# A nanobody against an HD domain-containing protein

Target, an HD domain-containing protein from an Actinomycetota bacterium: MLKKVQHLYRRWKAMGEGLGTVVPDDVAMTKGLLSDAEFGLWRAMSSADQVHSLQVLHIFEQLVPDATRDEKSAALLHDVAKAISPMSRMARSVATIGSFRRERWRWYRQHEVMAVEVLQRVGSSQRTIELVRRSAQDVVALRLYEADDSV

Starting nanobody (both chains are numbered sequentially): DVQLVESGGGLVQPGGSLRLSCAYSGSLSRISGLDWYRQAPGKERELVAGILYIAGGYADSTNYADSVKGRFTISRDSAKNTVYLQMNSLKPEDTAVYYCNARVFTRGGAYDYWGQGTQVTVSS

The two are predicted to dock like this:
């Protein structure tokens, strides 16, 4: 599994490493996959986060060729929390210091809660939401998390 | 900070219409909630209608309490920094103080800002 994921990532990286932005075909595909409101959220993400979401979707589709629309939507929207409230460079650097681990965990929890609230308001499916919050543990969910962790 | 000022409340007969306005000032986040709540005497404040503001001009997401669906419409005008609540087919049970709320998502968490409220009274 690790070798397959590394191979998929290297192949995708070779194709997309020169891209600093999302290309028109990716925008069209994303608009066709997401609801109008969900697409609005994706468009509010940074260019780097949009590229990352497409990398995750690409790997996920290779691991789970029959993934549902709601599951593919989760790949695209899994980082919406970062778009709402990115973690500062200071917080990232301090996170390995014991006394600050609890405060960093509170930051992640707050941002996860805000992401779920926003996804609920745009009418995302329960499946999409549970995958974004990483609460599902079925095989398809684990493949999505593996794809996300590899990028 | 966000400041919110409601207007448009008043006395209206059953079956009548009112349009509430909420002018907001200050900076919203790229994704913010702009909502109407109401509180009748002796009751808890309840959500009436909400709109999720998303920067970049894509479609807003709207939601309504079951008790107002089909009668009330929430909308916004970005050029005027204003959220509207069009209230049609008003009933006596719609009598309440109506509050505008902005729910702003930031690095420090989600923050709620409230207007002062505007009274709506539906009575013969």
């Amino acid at each position: 599994m690790l070798k397959k994921v590394q191979h998929l990532y290297r192949r995708w990286k070779a194709m997309g490493e020169g891209l600093g932005t999302v290309v028109p075909d990716d925008v069209a595909m994303t608009k066709g996959l997401l609801s109008d409101a969900e697409f609005g959220l994706w468009r509010a993400m940074s260019s780097a986060d949009q590229v990352h979401s497409l990398q995750v979707l690409h790997i996920f589709e290779q691991l789970v060729p029959d993934a549902t629309r709601d599951e593919k939507s989760a790949a695209l929207l899994h980082d919406v929390a970062k778009a709402i409230s990115p973690m500062s460079r200071m917080a990232r650097s301090v996170a390995t210091i014991g006394s600050f681990r609890r405060e960093r965990w509170r930051w992640y929890r707050q941002h996860e809660v805000m992401a779920v609230e926003v996804l609920q308001r745009v009418g995302s499916s329960q499946r999409t939401i549970e995958l974004v919050r990483r609460s599902a543990q079925d095989v398809v969910a684990l493949r999505l998390y593996e794809a996300d962790d590899s990028v | 900070d966000v400041q919110l000022v409601e207007s448009g409340g008043g006395l209206v007969q059953p079956g009548g219409s009112l349009r509430l306005s909420c002018a907001y000032s200050g900076s919203l986040s790229r994704i913010s909630g702009l909502d109407w709540y109401r509180q009748a005497p002796g009751k808890e404040r309840e959500l009436v209608a909400g709109i999720l503001y998303i920067a970049g001009g894509y479609a807003d997401s709207t939601n309504y309490a079951d008790s107002v669906k089909g009668r009330f419409t929430i909308s916004r005008d970005s050029a005027k920094n204003t959220v509207y609540l069009q209230m049609n087919s008003l009933k006596p049970e719609d009598t309440a103080v109506y509050y505008c709320n902005a729910r702003v998502f930031t690095r420090g968490g989600a923050y709620d800002y409230w207007g002062q409220g505007t009274q709506v009274t539906v009575s013969s």

All structures here, and all gains, losses and neutral effects, are computed rather than measured.

## CDR1 and its neighbouring loops

The Arg30→Pro + Gly33→Ile + Gly57→Asp variant is predicted to bind about as well as the parent sequence, which stays in place until a variant beats it. Pro30 gives up a hydrogen bond to the backbone of target Ala44, while Ile31 gains contact with that residue and Ile33 packs against target Glu117 and Arg121. Asp57 makes no lasting contact. Losses and gains may cancel.

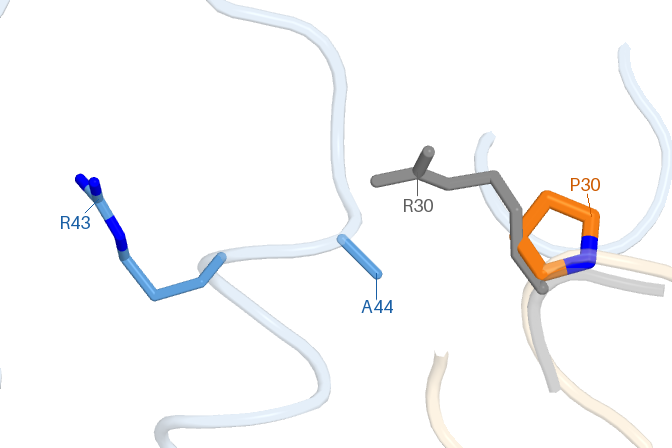
Arg30→Pro beside target Arg43 and Ala44, with the old side chain gray, the new one orange and target residues blue. Each close-up shows one of several predicted models, with close polar atoms joined by dashes; the description keeps to bonds found in a majority of the models.

For Ile31→Tyr + Arg103→Asp, the predicted interface is far worse, with no reliable binding mode. Ile31 normally sits against hydrophobic target residues Leu41, Ile84 and Val118, where tyrosine may be too bulky. In CDR3, Asp103 replaces a salt bridge to target Glu117 with probable repulsion.

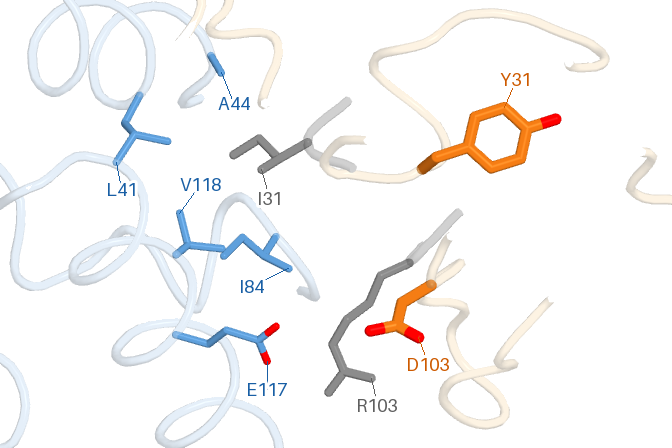
Ile31→Tyr + Arg103→Asp overlaid on the parent pose, near target Leu41, Ile84, Glu117 and Val118.

Leu34→Tyr + Arg107→Leu makes the modelled binder stick much less tightly, leaving its placement uncertain. Leu34 only grazes target Arg121, whereas Arg107 contacts target Pro86 and forms a backbone hydrogen bond with target Ser85. Either substitution could be responsible.

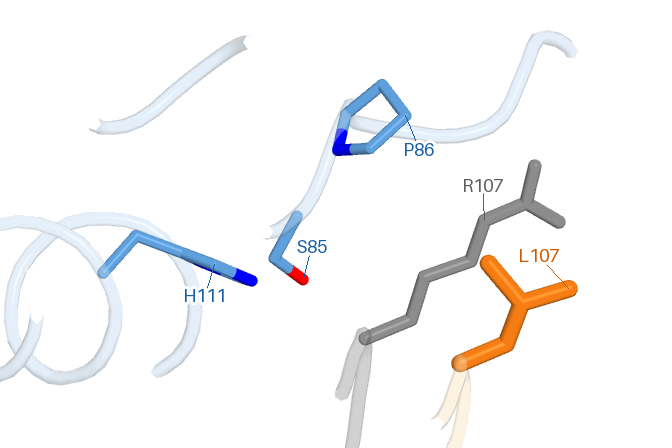
Arg107→Leu overlaid on the parent pose, near target Ser85, Pro86 and His111.

Gly50→Trp + Tyr58→Gln + Arg103→Ile is expected to weaken binding greatly, and no convincing complex forms. Isoleucine cannot keep the salt bridge to target Glu117. In CDR2, the Tyr58 ring leaves target Phe39 and Arg43, and tryptophan may not fit where glycine stood.

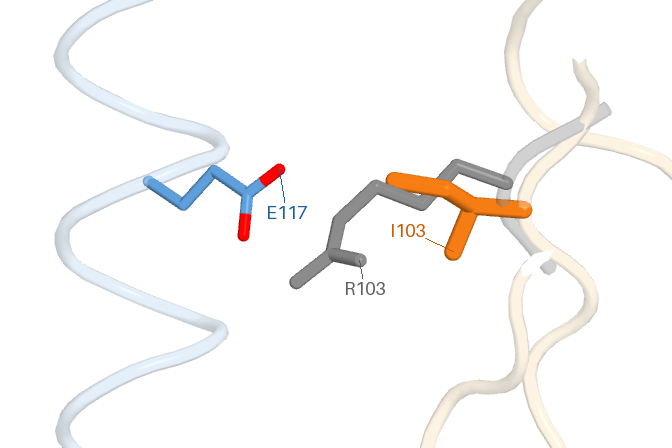
Arg103→Ile overlaid on the parent pose, beside target Glu117.

Versus the parent sequence, Gly33→Asp + Arg107→Asn is predicted to bind far worse, without a dependable pose. Position 107 loses its long side chain beside target Pro86. Position 33, where isoleucine reached target Glu117, now carries a negative charge that this glutamate may repel.

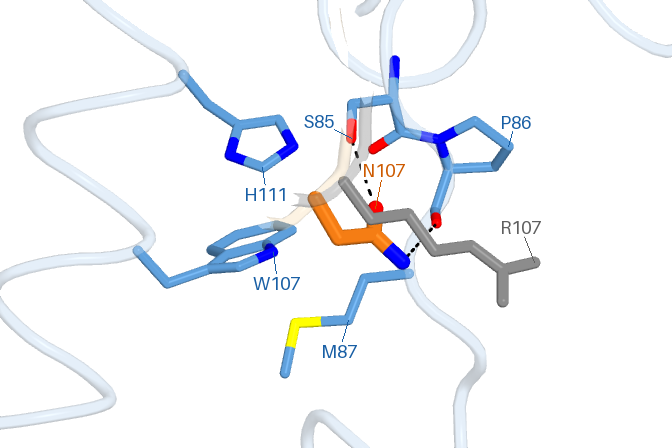
Arg107→Asn near target Ser85, Pro86 and Trp107.

## The target helix bearing Arg121

The Arg30→Phe + Leu52→Phe variant is modelled as much less able to bind, and its orientation is unresolved. Losing the Arg30 hydrogen bond to target Ala44 was tolerated earlier, so added bulk is a likelier cause, either there or where Leu52 rests on target Arg121.

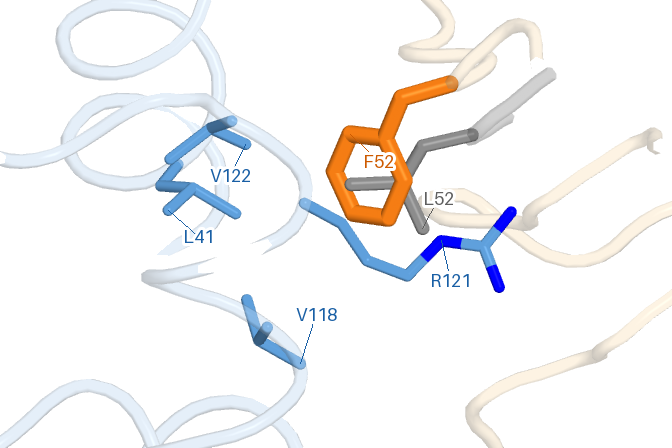
Leu52→Phe among target Leu41, Val118, Arg121 and Val122.

The Tyr58→Phe + Phe105→Lys + Gly109→Pro variant is predicted to bind far less avidly, with no trustworthy pose. Phe105 lies against target Ile84, Met114, Glu117 and Val118, a largely nonpolar surface ill suited to lysine. However, position 58 also loses its hydroxyl, and proline stiffens CDR3, so the cause is not isolated.

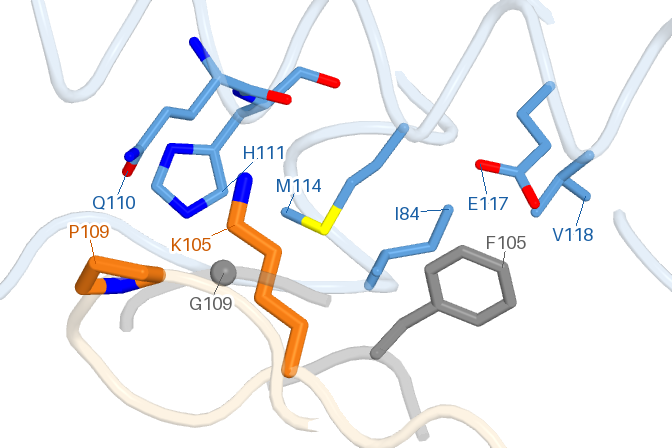
Phe105→Lys + Gly109→Pro overlaid on the parent pose, near target Ile84, Gln110, Met114 and Val118.

For Thr106→Leu + Arg107→Asn, the computed interface is about as good as the parent's. Position 106 loses its backbone hydrogen bond to target Ser85, and position 107 leaves target Pro86, but Asn107 still hydrogen-bonds to Ser85. Asparagine is thus tolerable here, which points toward Asp33 as the earlier problem.

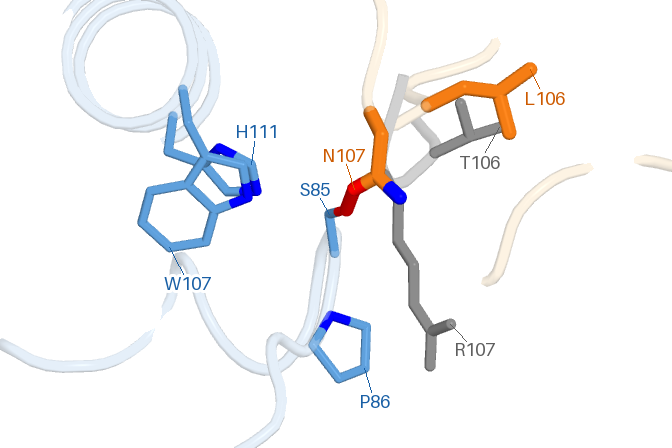
Thr106→Leu + Arg107→Asn near target Ser85, Pro86 and His111.

Arg30→Lys + Leu52→Trp + Thr106→Asn makes the modelled binder stick far less tightly, with no settled placement. Positions 30 and 106, which hydrogen-bond to target Ala44 and Ser85, have both tolerated change. Crowding of tryptophan against target Arg121 is therefore a reasonable suspicion.

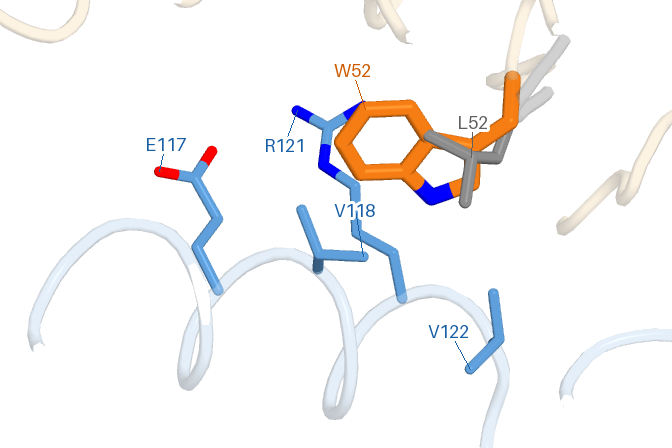
Leu52→Trp near target Glu117, Val118, Arg121 and Val122.

Leu52→Phe + Tyr58→Asp is expected to weaken binding. Phe52 extends its contacts from target Arg121 to Val118 and Val122, but binder Ser61 stops packing against Val122. Asp58 trades target Phe39 and Arg43 for a salt bridge with target Lys31. New contacts need not repay those they displace.

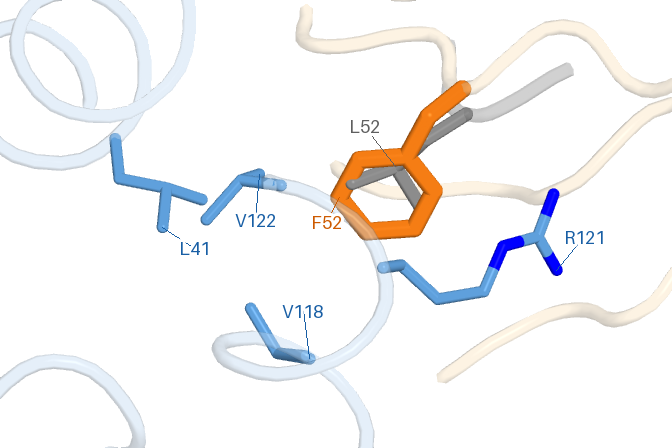
Leu52→Phe against target Val118, Arg121 and Val122.

## The target loop around Ser85

Versus the parent sequence, Leu34→Phe + Ala59→Leu + Arg107→Leu is predicted to bind far worse, and no credible pose emerges. Ala59 only brushes target Asp36. An aromatic at 34 again accompanies leucine at 107, beside target Ser85, so their effects remain inseparable.

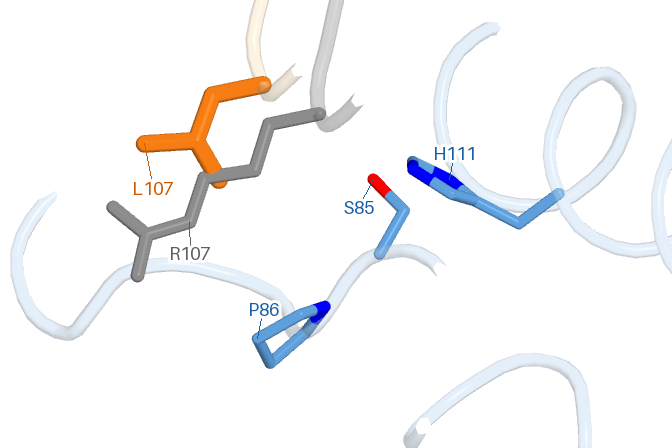
Arg107→Leu overlaid on the parent pose, beside target Ser85 and Pro86.

The Tyr58→Glu + Ala59→Phe + Arg107→Phe variant is modelled as better able to bind, and it becomes the parent sequence. Phe107 keeps the backbone hydrogen bond to target Ser85 and exchanges target Pro86 for Met87, Ala91 and Trp107, nonpolar partners that suit a ring. Phe59 packs against target Asp36 and Ala37, while Glu58 has no stable partner. The new rings plausibly outweigh both the lost tyrosine and the closer approach of binder Arg103 to the like-charged target Arg121.

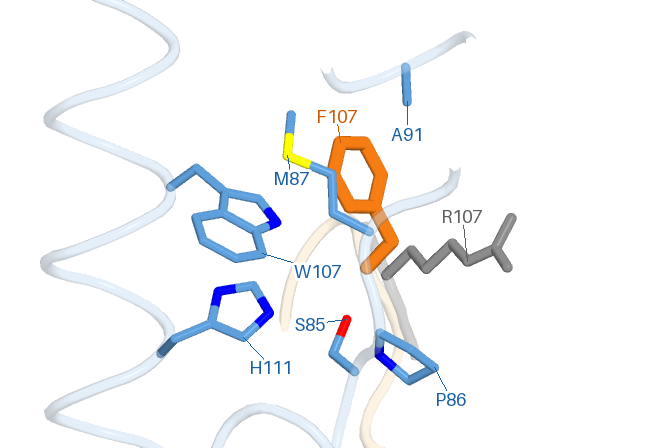
Arg107→Phe among target Ser85, Met87, Ala91 and Trp107.

The Ile51→Phe + Leu52→Phe + Phe107→Trp variant is predicted to bind less avidly than this new parent. Binder Trp107 loses the hydrogen bond to target Ser85 and the contact with target Ala91, suggesting an oversized ring. Position 51 remains marginal. Phe52 again reaches target Val118 and Val122, while binder Ile31 loses Val118.

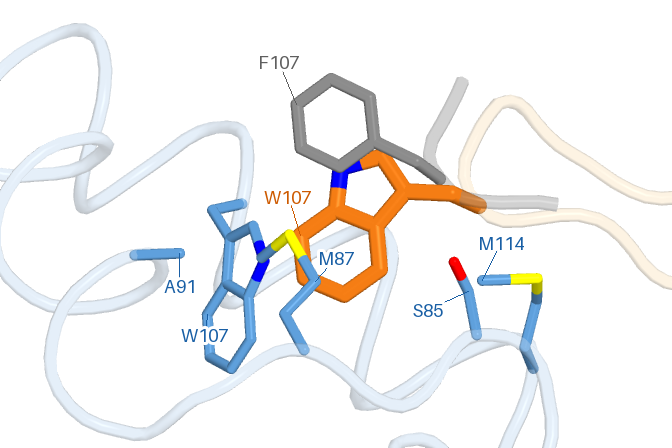
Phe107→Trp near target Ser85, Met87, Ala91 and Trp107.

For Arg30→Met + Leu52→Met + Thr106→Tyr, the predicted interface is far worse. The three positions keep their respective contacts with target Ala44, Arg121 and Ser85, and binder Arg103 even moves away from Arg121. The contacts do not explain this result.

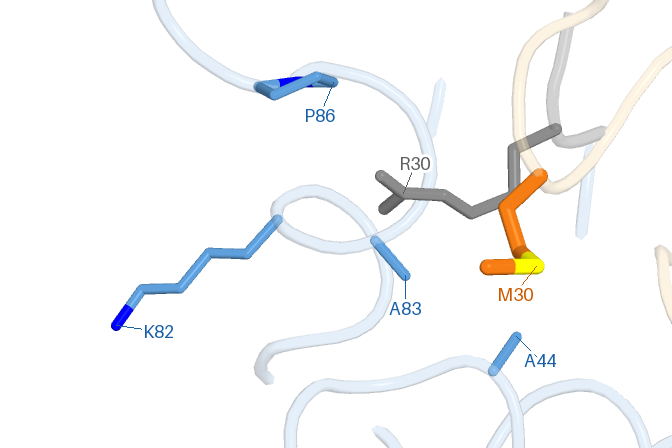
Arg30→Met near target Ala44, Lys82, Ala83 and Pro86.

## CDR2, CDR3 and the target helix from Asp36 to Ala44

Ala55→Pro makes the modelled binder stick more tightly, and it is carried forward. Alanine had no lasting contact, whereas proline packs against target Ala44. Binder Ile54 gains target Ala37, and Phe59 shifts from Ala37 to target Phe39 and Gly40. Binder Ile31 loses target Val118, but Arg103 draws away from target Arg121. This single substitution earns the credit, perhaps because proline holds CDR2 in a shape that fits the helix.

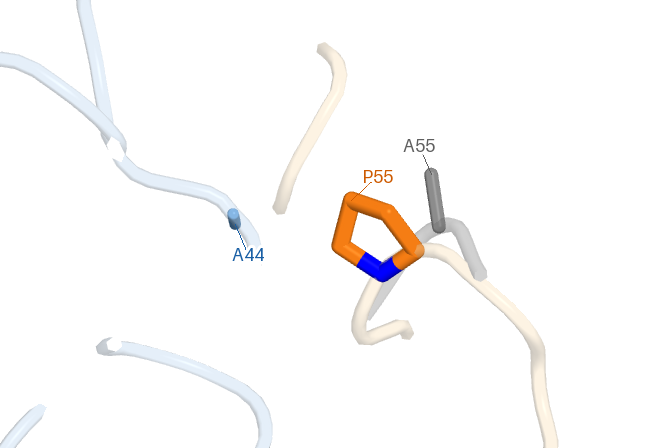
Ala55→Pro beside target Ala44.

Ile51→Tyr + Thr106→Tyr is expected to improve binding, and both join the parent sequence. Tyr106 restores a backbone hydrogen bond to target Ser85 that had faded, and binder Arg30 gains one to the backbone of target Ala83. Tyr51 only grazes target Arg121. Meanwhile binder Arg103 nears Arg121 again and loses packing with target Glu117, and Ala110 slips off target Met114. The gain may reflect loop positioning. Since Tyr106 also appeared in a much weaker prediction, it is no guarantee of improvement.

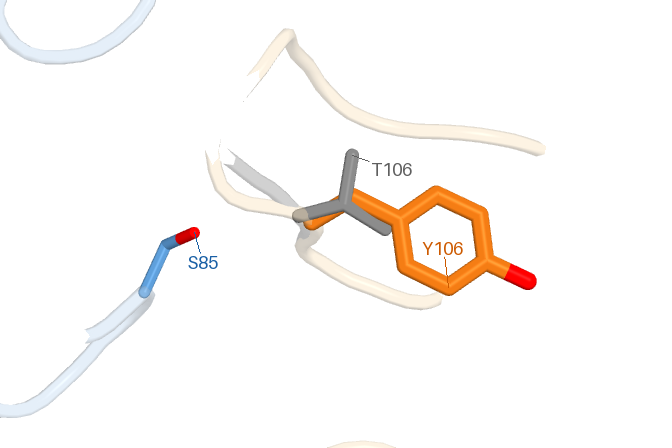
Thr106→Tyr beside target Ser85.

Versus the parent sequence, Ile54→Arg + Ala110→Arg is predicted to bind far worse, with no reliable pose. Ile54 covers target Ala37, Gly40 and Leu41, a nonpolar patch that would poorly accommodate a long, charged side chain. Arg110 may also crowd target Gln110 and Met114, which alanine just touched.

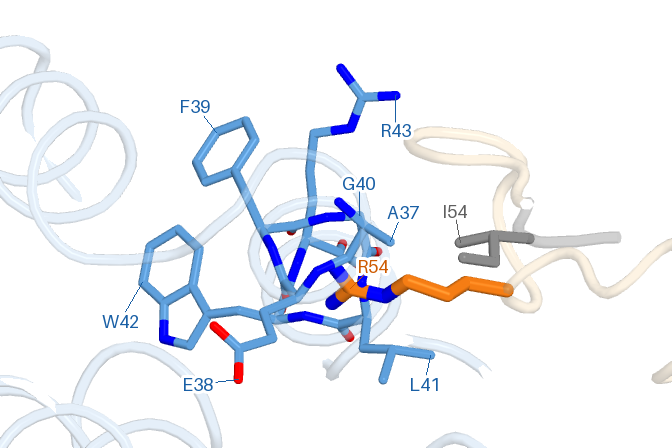
Ile54→Arg overlaid on the parent pose, near target Ala37, Gly40 and Leu41.

The Phe105→Lys + Tyr106→Lys + Phe107→Gln variant is modelled as far less able to bind, and its placement is uncertain. It removes the rings covering target Ile84, Met114 and Val118, and target Met87, Ala91 and Trp107. Charged and polar replacements probably cannot supply that hydrophobic packing.

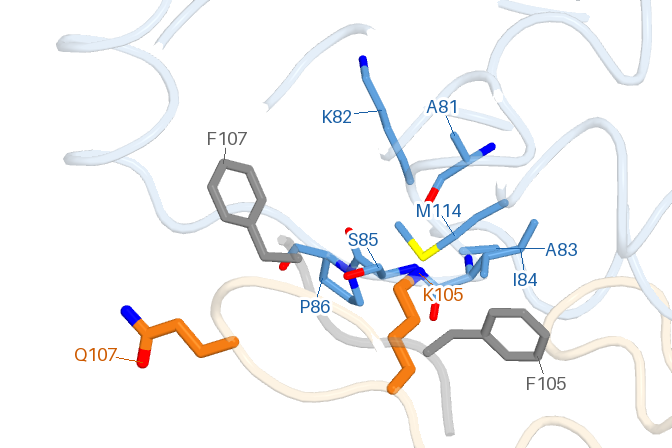
Phe105→Lys + Phe107→Gln overlaid on the parent pose, near target Ile84, Ser85 and Met114.

## The whole interface

The best design carries Ile51→Tyr + Ala55→Pro + Tyr58→Glu + Ala59→Phe + Thr106→Tyr + Arg107→Phe. It is predicted to bind far better than the starting nanobody, with a confidently modelled interface in which Glu58 now forms a salt bridge with target Arg43.

Its sequence is: DVQLVESGGGLVQPGGSLRLSCAYSGSLSRISGLDWYRQAPGKERELVAGYLYIPGGEFDSTNYADSVKGRFTISRDSAKNTVYLQMNSLKPEDTAVYYCNARVFYFGGAYDYWGQGTQVTVSS

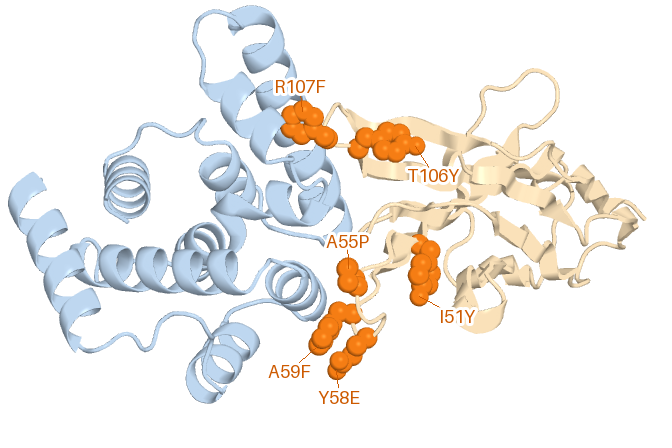
The whole complex, with the target pale blue, the binder pale orange and side chains that differ from the start as orange spheres.

The predictions favor hydrophobic packing from both CDR3 and CDR2. In CDR3, Phe105 covers target Ile84, Met114 and Val118, Phe107 meets target Met87, Ala91 and Trp107, and the backbone at 106 and 107 hydrogen-bonds to target Ser85. In CDR2, nonpolar Ile54, rigid Pro55 and aromatic Phe59 line the target helix from Asp36 to Ala44. Aliphatic Ile31 rests on target Ala83 and Ile84, and Leu52 on target Arg121.

The favored design also keeps complementary charges: binder Asp35 with target Arg121, Glu58 with target Arg43, and Arg103 with target Glu117. Framework Ser61 adds a hydrogen bond to the backbone of target Arg121.

The predictions disfavor charge at 54 or 105, aspartate at 33, loss of Arg103, aromatics at 31 or 34, tryptophan at 107 and every tested replacement of Leu52. Each of these came with other substitutions, so they are cautions rather than proven individual effects.